# Antibody substitutions against a halobacterial universal stress protein

The target is a nucleotide-binding universal stress protein of the UspA family, from Halobacteria.

Target sequence: MDRALVVIDDTDTHRDLLAEAGEFARNGDADLVVMAWTTPETAEESNDAIQWVEEMEGTRFEETDATTVTRRFAEEFAADVLEDGDVDVSVEPVITDDGDLDEAILSTADRLACDHVFLVGRKRSPTGKAIFGDVAQRVLLNFDGPVTVTVQ

Starting antibody Fv, numbered sequentially along its heavy (H:) and light (L:) chains: VH: EVQLVQSGAEVKKPGSSVKVSCKASGGTSSNLSISWVRQAPGQGLEWMGGINVSLGTPNYAQKFQGRVTITADESTSTAYMELSSLRSEDTAVYYCARLVIDAETFSFGLDSWGQGTLVTVSS VL: NFMLTQPHSVSESPGKTVTISCTRSSGSISFHYVYWYQQRPGSAPTTVIYRHKNRPSGVPDRFSGSIDSSSNSASLTISGLKTEDEADYYCQSVDYRLRAFVFGGGTKLTVL

Backbone model:
Amino acid sequence: MDRALVVIDDTDTHRDLLAEAGEFARNGDADLVVMAWTTPETAEESNDAIQWVEEMEGTRFEETDATTVTRRFAEEFAADVLEDGDVDVSVEPVITDDGDLDEAILSTADRLACDHVFLVGRKRSPTGKAIFGDVAQRVLLNFDGPVTVTVQ
Amino acid sequence: EVQLVQSGAEVKKPGSSVKVSCKASGGTSSNLSISWVRQAPGQGLEWMGGINVSLGTPNYAQKFQGRVTITADESTSTAYMELSSLRSEDTAVYYCARLVIDAETFSFGLDSWGQGTLVTVSS
Amino acid sequence: NFMLTQPHSVSESPGKTVTISCTRSSGSISFHYVYWYQQRPGSAPTTVIYRHKNRPSGVPDRFSGSIDSSSNSASLTISGLKTEDEADYYCQSVDYRLRAFVFGGGTKLTVL
């Protein structure tokens, strides 16, 4: 494992996932990419938020865009979970609809040359048997490398 | 620490106007922003608008657009809220509070609340 | 437009723990930071939580805030309840498109 992609959301299960990915990366001398995601609608609201702050403060923000809030979330989330200086960590904010999250994960992992994916899957079954959720299943079927799934 | 002191209670007739003041003291912020929030008897909180005292540019909630005028006097660190065409449903406690904007998270919240000003609209 | 929904009332005994929920009807709560206000009877509100989980100076550490993106909700948790905690509690966020503050309807906490 040289570089792992860790898909996060603001839940305790995702905190546990990132902590575990951090341990694997530390032991394997690997990099982490922390992927957070938002929808196009929320990204558009972030642009409105930036504009509102600029008007109320009488200021201009350089180098801000629709992903700024998502990036800040990922940075804070990683800082809260991971020990300082142990692992080389970068954040990757992604704009995608819920239905396209699997494609966004796969394309981000490919673009950043990640050879391992960490994500949360849901235990779900009409018959009581354990199965993975749609996103985790699609990533497992289509990613060329190991996938670690924590089941919620 | 900013402290906000508001003008006293008022009794008004329908159709008139009321102007409530909010004077800031303490603190060292030259970029003070004040929000106005009202609370009808037994009801929750309702945001009316705000102003950056130095810039003098107000922002209004859509519900109050056209009836509310928010102004400021930077030299006295005082914000004003004027509500016109008063109706009985405008009877409420009117609060000012310091608007806190966090540019890193683009969050808008309130701290340092004034004591409130009761405005009673009765015939 | 979105709404913030709170329970109308909650009650619990001194020394116990209570949690007050605040559910956002649309748009992600994770990216729309939540503030919490306490209002004791006859008093102005005071801020007890800012930006989801942070306490202002002077607020006891038995007050805590959290969010859960799976339920799209924020929570105010008060442990070690004291009789002085009896108050109304409001959550608040913003609508960036309409440029409006949105308050929850408020929760009356009774300490029995």
């Amino acid at each position: 494992m040289d570089r792992a992609l860790v898909v996060i959301d603001d839940t305790d299960t995702h905190r546990d996932l990132l902590a575990e990915a951090g341990e694997f990366a530390r032991n394997g001398d690997a990099d982490l990419v922390v992927m957070a995601w938002t929808t196009p609608e929320t990204a558009e609201e972030s642009n409105d938020a930036i504009q509102w702050v600029e008007e109320m403060e009488g200021t201009r923000f350089e180098e801000t865009d629709a992903t700024t809030v998502t990036r800040r979330f990922a940075e804070e989330f990683a800082a809260d979970v991971l020990e300082d200086g142990d692992v080389d960590v970068s954040v990757e904010p992604v704009i995608t609809d819920d239905g396209d999250l699997d494609e966004a994960i796969l394309s981000t992992a490919d673009r950043l040359a990640c050879d391992h994916v960490f994500l949360v899957g849901r235990k779900r079954s009409p018959t009581g048997k354990a199965i993975f959720g749609d996103v985790a299943q699609r990533v497992l079927l289509n990613f060329d490398g190991p996938v670690t799934v924590t089941v919620q | 620490e900013v402290q906000l002191v508001q003008s006293g209670a008022e009794v008004k007739k329908p159709g008139s106007s009321v102007k409530v003041s909010c004077k800031a003291s303490g603190g060292t912020s030259s970029n003070l922003s004040i929000s106005w929030v009202r609370q009808a008897p037994g009801q929750g909180l309702e945001w009316m608008g705000g102003i950056n005292v130095s810039l003098g540019t107000p922002n209004y909630a859509q519900k109050f657009q056209g009836r509310v005028t928010i102004t400021a006097d930077e030299s006295t660190s005082t914000a004003y809220m004027e509500l016109s065409s008063l109706r009985s449903e405008d009877t409420a406690v009117y609060y000012c509070a310091r608007l806190v904007i966090d540019a890193e998270t683009f969050s808008f919240g309130l701290d340092s609340w004034g004591q409130g000003t009761l405005v009673t609209v009765s015939s | 437009n979105f709404m913030l929904t709170q329970p109308h009332s909650v009650s619990e005994s001194p020394g116990k723990t209570v949690t007050i929920s605040c559910t956002r009807s649309s748009g992600s709560i994770s990216f729309h930071y939540v503030y919490w206000y306490q209002q004791r009877p006859g008093s102005a509100p005071t801020t007890v939580i800012y930006r989801h989980k942070n306490r202002p100076s002077g607020v006891p550490d038995r007050f805590s805030g959290s969010i859960d993106s799976s339920s799209n909700s924020a929570s105010l948790t008060i442990s070690g309840l004291k009789t002085e905690d009896e108050a109304d509690y409001y959550c608040q966020s913003v609508d960036y498109r309409l440029r409006a503050f949105v308050f929850g309807g408020g929760t009356k906490l009774t300490v029995l």

All structures and changes in binding described here are computational predictions, unconfirmed by measurement.

## The CDR3 loops at target Trp52

H:F108N reduces predicted binding relative to the starting design. In CDR-H3, H:Phe108 rests against Trp52 and Val53 on a target helix, whereas asparagine only grazes these residues and Met56. A small polar amide is probably a poor cover for this hydrophobic patch, and phenylalanine stays.

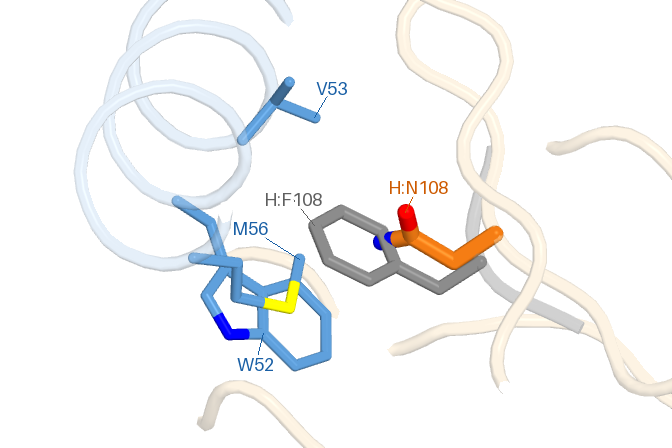
H:F108N beside target Trp52, Val53 and Met56, with the old side chain in gray, the new one in orange and target residues in blue. Dashes in these pictures mark polar contacts in a single prediction; the text goes by what most predictions agree on, which may be fewer bonds.

With L:R99L, predicted affinity is much lower. L:Arg99 in CDR-L3 lies against target Trp52 and forms a salt bridge with Glu55. Leucine cannot supply that charge pairing, which may account for the loss, but the model is too uncertain to show its contacts. The starting design remains the best design so far.

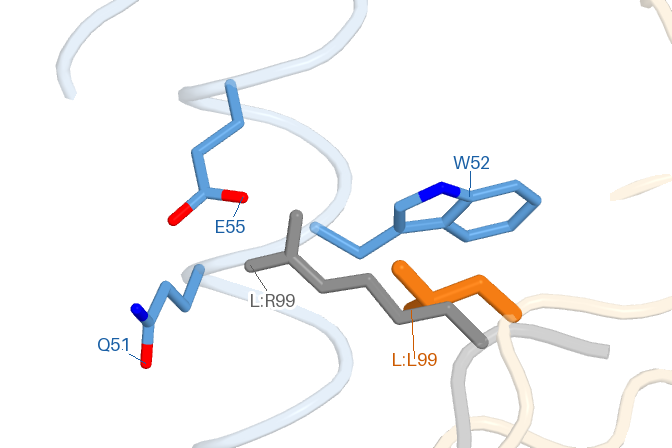
L:R99L with target Gln51, Trp52 and Glu55.

## CDR-H3 near target Phe61 and Arg72

H:A103T outperforms the starting design in silico and is carried forward. Like alanine, threonine contacts target Phe61, and its backbone now hydrogen-bonds to Arg72. Packing also shifts elsewhere, with H:Phe108 reaching target Met56. The larger side chain may fill the site better, although the contacts do not settle the cause, since a backbone bond does not require threonine.

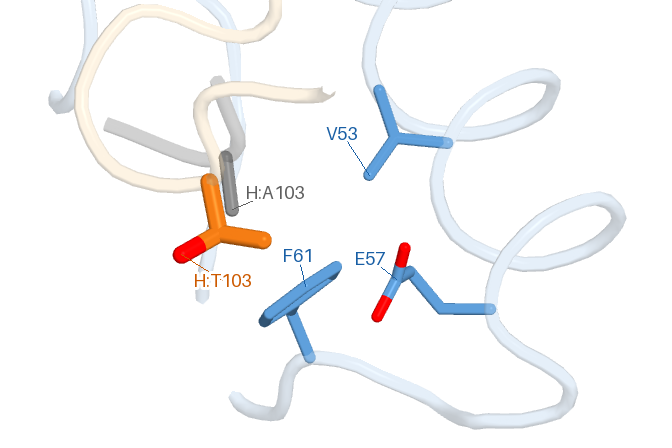
H:A103T among target Val53, Glu57 and Phe61.

Adding H:E104Y improves predicted binding, and this variant becomes the best design so far. Going into this substitution, H:Glu104 holds target Arg72 only through a backbone hydrogen bond. Tyrosine keeps that bond, packs against Arg72 and hydrogen-bonds to Glu75. Its chemistry plausibly suits both neighbors, offering a broad ring to the arginine and an uncharged hydrogen-bond donor to the glutamate.

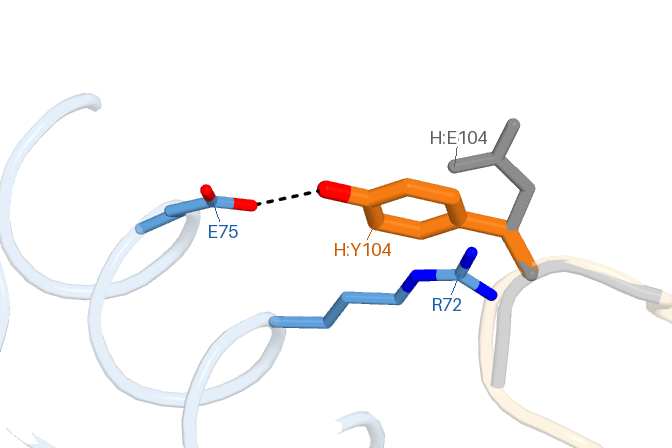
H:E104Y with target Arg72 and Glu75.

Predicted binding is essentially unchanged by H:T105V. Threonine only brushes target Glu76, and the similarly sized valine only brushes Arg72. Neither appears to contribute much at this edge of the interface, and the substitution is not kept.

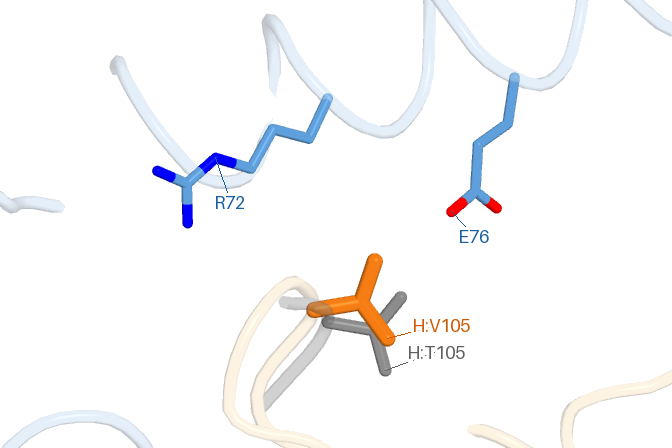
H:T105V near target Arg72 and Glu76.

H:Y104D underperforms the best design so far in silico. Aspartate preserves the backbone hydrogen bond to target Arg72 but gives up the packing on that residue and the bond to Glu75. This suggests that the tyrosine side chain supplies the advantage, and it stays.

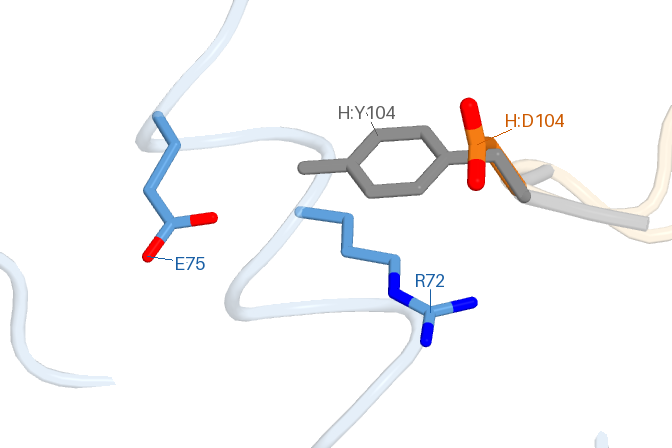
H:Y104D beside target Arg72 and Glu75.

## Around the target helices bearing Trp52 and Glu76

For H:F108P + L:Y33L, predicted affinity is lower, and neither substitution is kept. Proline trades the packing of H:Phe108 on target Trp52 and Val53 for a marginal contact with Trp52. In CDR-L1, L:Tyr33 just reaches target Glu76, while leucine finds no consistent partner. H:Asn52 and H:Ile101 also lose contacts with target Met56. Proline may both uncover the patch and distort CDR-H3, but the effects of the two substitutions cannot be separated.

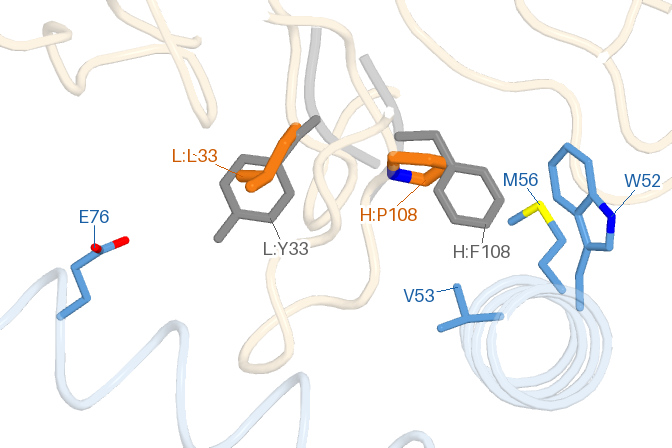
H:F108P + L:Y33L with target Trp52, Val53, Met56 and Glu76.

H:N59L + L:R99V sharply reduces predicted binding and is set aside. In CDR-H2, H:Asn59 both touches and hydrogen-bonds to target Trp52, while leucine packs against Trp52 and Met56 without the bond. L:Val99 still meets Trp52 but lacks the arginine's salt bridge to Glu55. Hydrophobic contact apparently fails to compensate for the lost polar interactions, though each substitution's share is unclear.

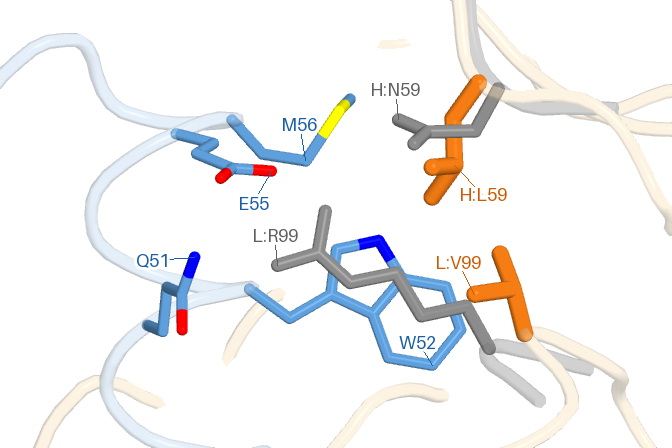
H:N59L + L:R99V around target Gln51, Trp52, Glu55 and Met56.

The variant H:L55Q + H:T103A has lower predicted affinity. H:Leu55 in CDR-H2 sits against target Glu57, whereas glutamine only skims Glu55, Met56 and Gly58. Returning H:Thr103 to alanine keeps the Phe61 contact and allows a backbone bond to Arg72, but also removes packing on Glu57. Looser packing around Glu57 is a possible shared cause, and leucine and threonine both stay.

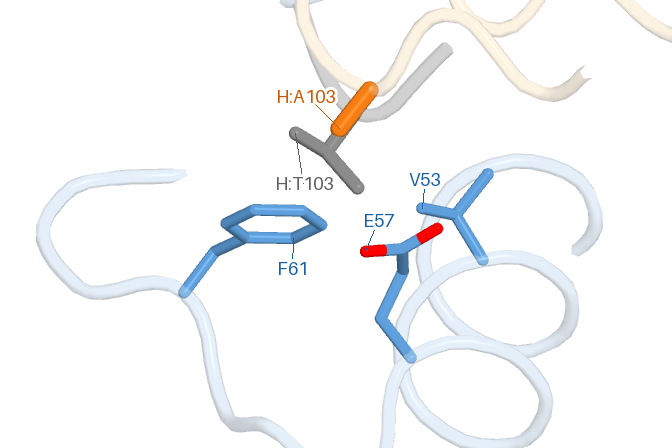
H:T103A with target Val53, Glu57 and Phe61.

H:F108V leaves predicted binding about the same and is not adopted. Valine contacts target Met56 in place of Trp52 and Val53. An aromatic ring thus seems dispensable here, provided a hydrophobic side chain still engages part of the patch.

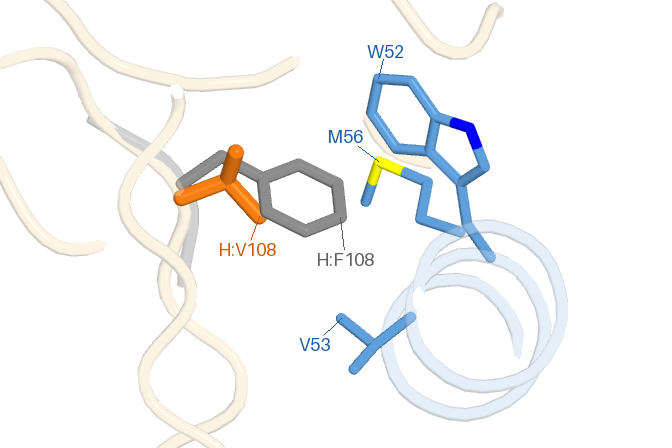
H:F108V beside target Trp52, Val53 and Met56.

With H:F108L + L:N54Y, predicted affinity is higher, and both substitutions join H:A103T and H:E104Y in the best design so far. Leucine packs against target Trp52 and Met56, where phenylalanine covers Trp52 and Val53. In CDR-L2, L:Asn54 has no stable partner, but tyrosine reaches target Glu76, packing against it and forming a hydrogen bond. Elsewhere, L:Arg97 gains a salt bridge to target Glu45 and L:Phe101 gains contact with Trp52. The benefit could come from the leucine's fit, the tyrosine's reach or both.

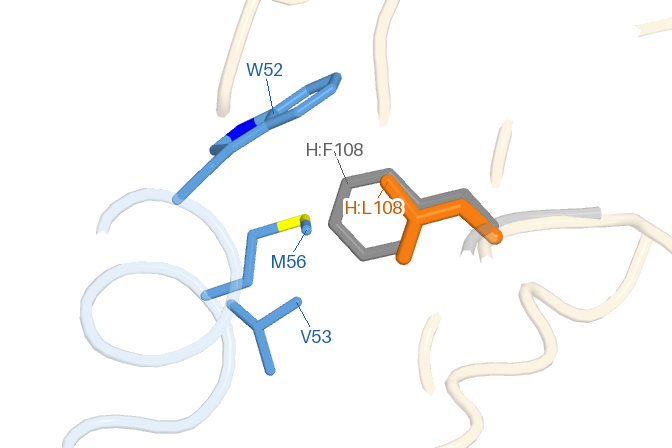
H:F108L with target Trp52, Val53 and Met56.

## Heavy-chain loops facing charged target residues

H:S33D performs about as well in silico as the best design so far and is not kept. In CDR-H1, H:Ser33 lightly touches target Glu57, and aspartate puts a like charge beside it. Meanwhile, H:Asn52 switches its hydrogen bond from the target Met56 backbone to Glu57. Rearrangement or solvent exposure might soften the expected repulsion, but the contacts give no clear explanation.

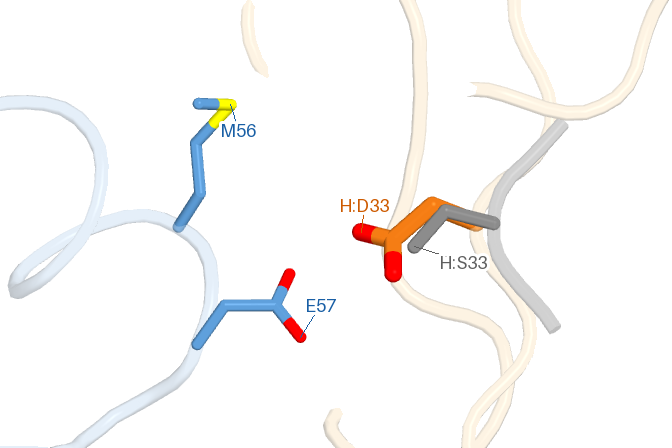
H:S33D near target Met56 and Glu57.

Predicted binding is reduced by H:Y104D + H:T105K, so the pair is dropped. Aspartate keeps the backbone bond and forms a salt bridge with target Arg72, while lysine packs against Arg72 and Glu76, where threonine makes little contact. However, the tyrosine's Arg72 packing and Glu75 bond disappear, as does the bridge from L:Arg97 to target Glu45. Given the result for H:Y104D alone, the new contacts probably cannot make up for the tyrosine.

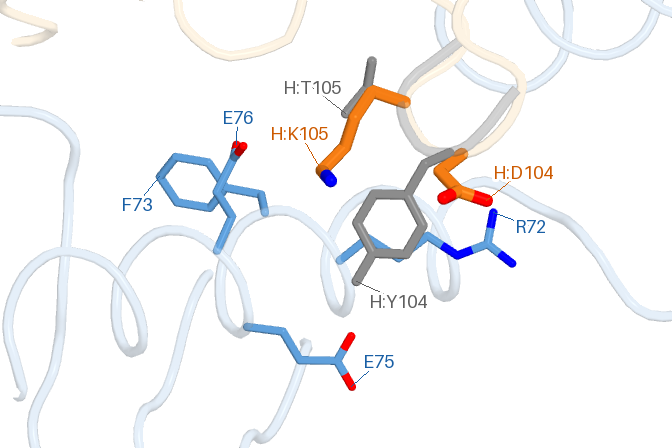
H:Y104D + H:T105K with target Arg72, Phe73, Glu75 and Glu76.

## CDR-L1 and CDR-L3

L:S30Y underperforms in silico, and serine stays. L:Ser30 in CDR-L1 only grazes target Asp10 and Phe73, while tyrosine packs against both. At the same time, framework residue L:Ser69 loses its packing on Asp10 and L:Phe101 loses Trp52. The bulky ring may gain its contacts by displacing more useful ones.

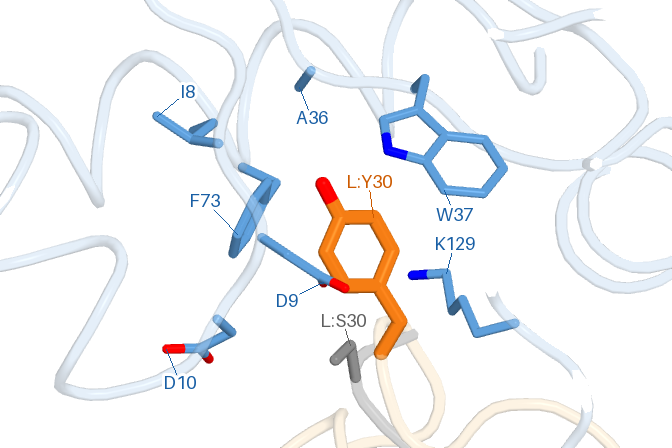
L:S30Y amid target residues including Asp9, Asp10, Trp37 and Phe73.

On its own, L:R99V lowers predicted affinity and is not kept. Valine retains contact with target Trp52 but loses the Glu55 salt bridge. The heavy chain loosens too: H:Leu55 loses its packing on target Glu57, and H:Ile101 and H:Leu108 lose theirs on Met56. Together with the other variants at this position, this suggests that arginine's charge and reach matter beyond simply covering Trp52.

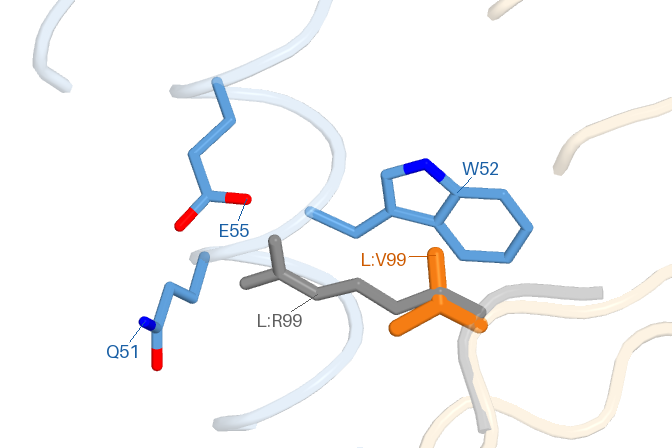
L:R99V beside target Gln51, Trp52 and Glu55.

## The whole interface

The best design overall carries H:A103T + H:E104Y + H:F108L + L:N54Y. Its predicted binding is greatly improved over the start, and its interface is modelled with confidence.

Final sequence: VH: EVQLVQSGAEVKKPGSSVKVSCKASGGTSSNLSISWVRQAPGQGLEWMGGINVSLGTPNYAQKFQGRVTITADESTSTAYMELSSLRSEDTAVYYCARLVIDTYTFSLGLDSWGQGTLVTVSS VL: NFMLTQPHSVSESPGKTVTISCTRSSGSISFHYVYWYQQRPGSAPTTVIYRHKYRPSGVPDRFSGSIDSSSNSASLTISGLKTEDEADYYCQSVDYRLRAFVFGGGTKLTVL

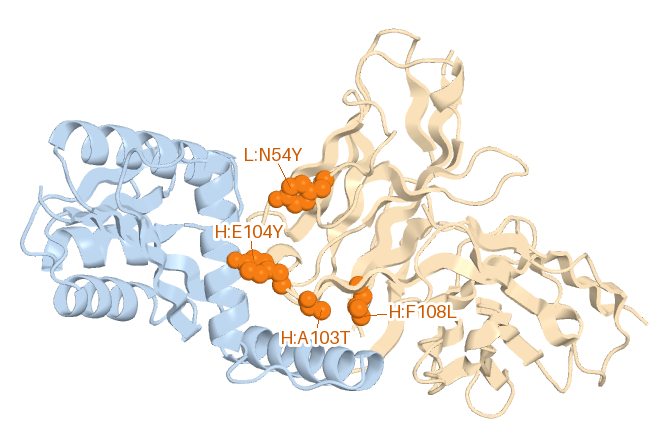
The final complex, with the target in pale blue, the binder in pale orange and side chains that differ from the start as orange spheres.

The predictions favor hydrophobic cover for target Trp52, Val53 and Met56. At H:108, phenylalanine and valine are comparable, and leucine is favored in combination with L:Tyr54, which reaches target Glu76. H:Ile101, H:Phe106, L:Phe31 and L:Tyr96 supply further packing in the model, although no variant tests them.

Around this core, the predictions favor side chains that combine packing with polar contacts: arginine at L:99 for target Trp52 and Glu55, and tyrosine at H:104 for target Arg72 and Glu75. Threonine is preferred to alanine at H:103, beside target Phe61. The changes to avoid, on these predictions, are an aliphatic residue at L:99, an acidic one at H:104, a bulky ring at L:30, and asparagine or possibly proline at H:108.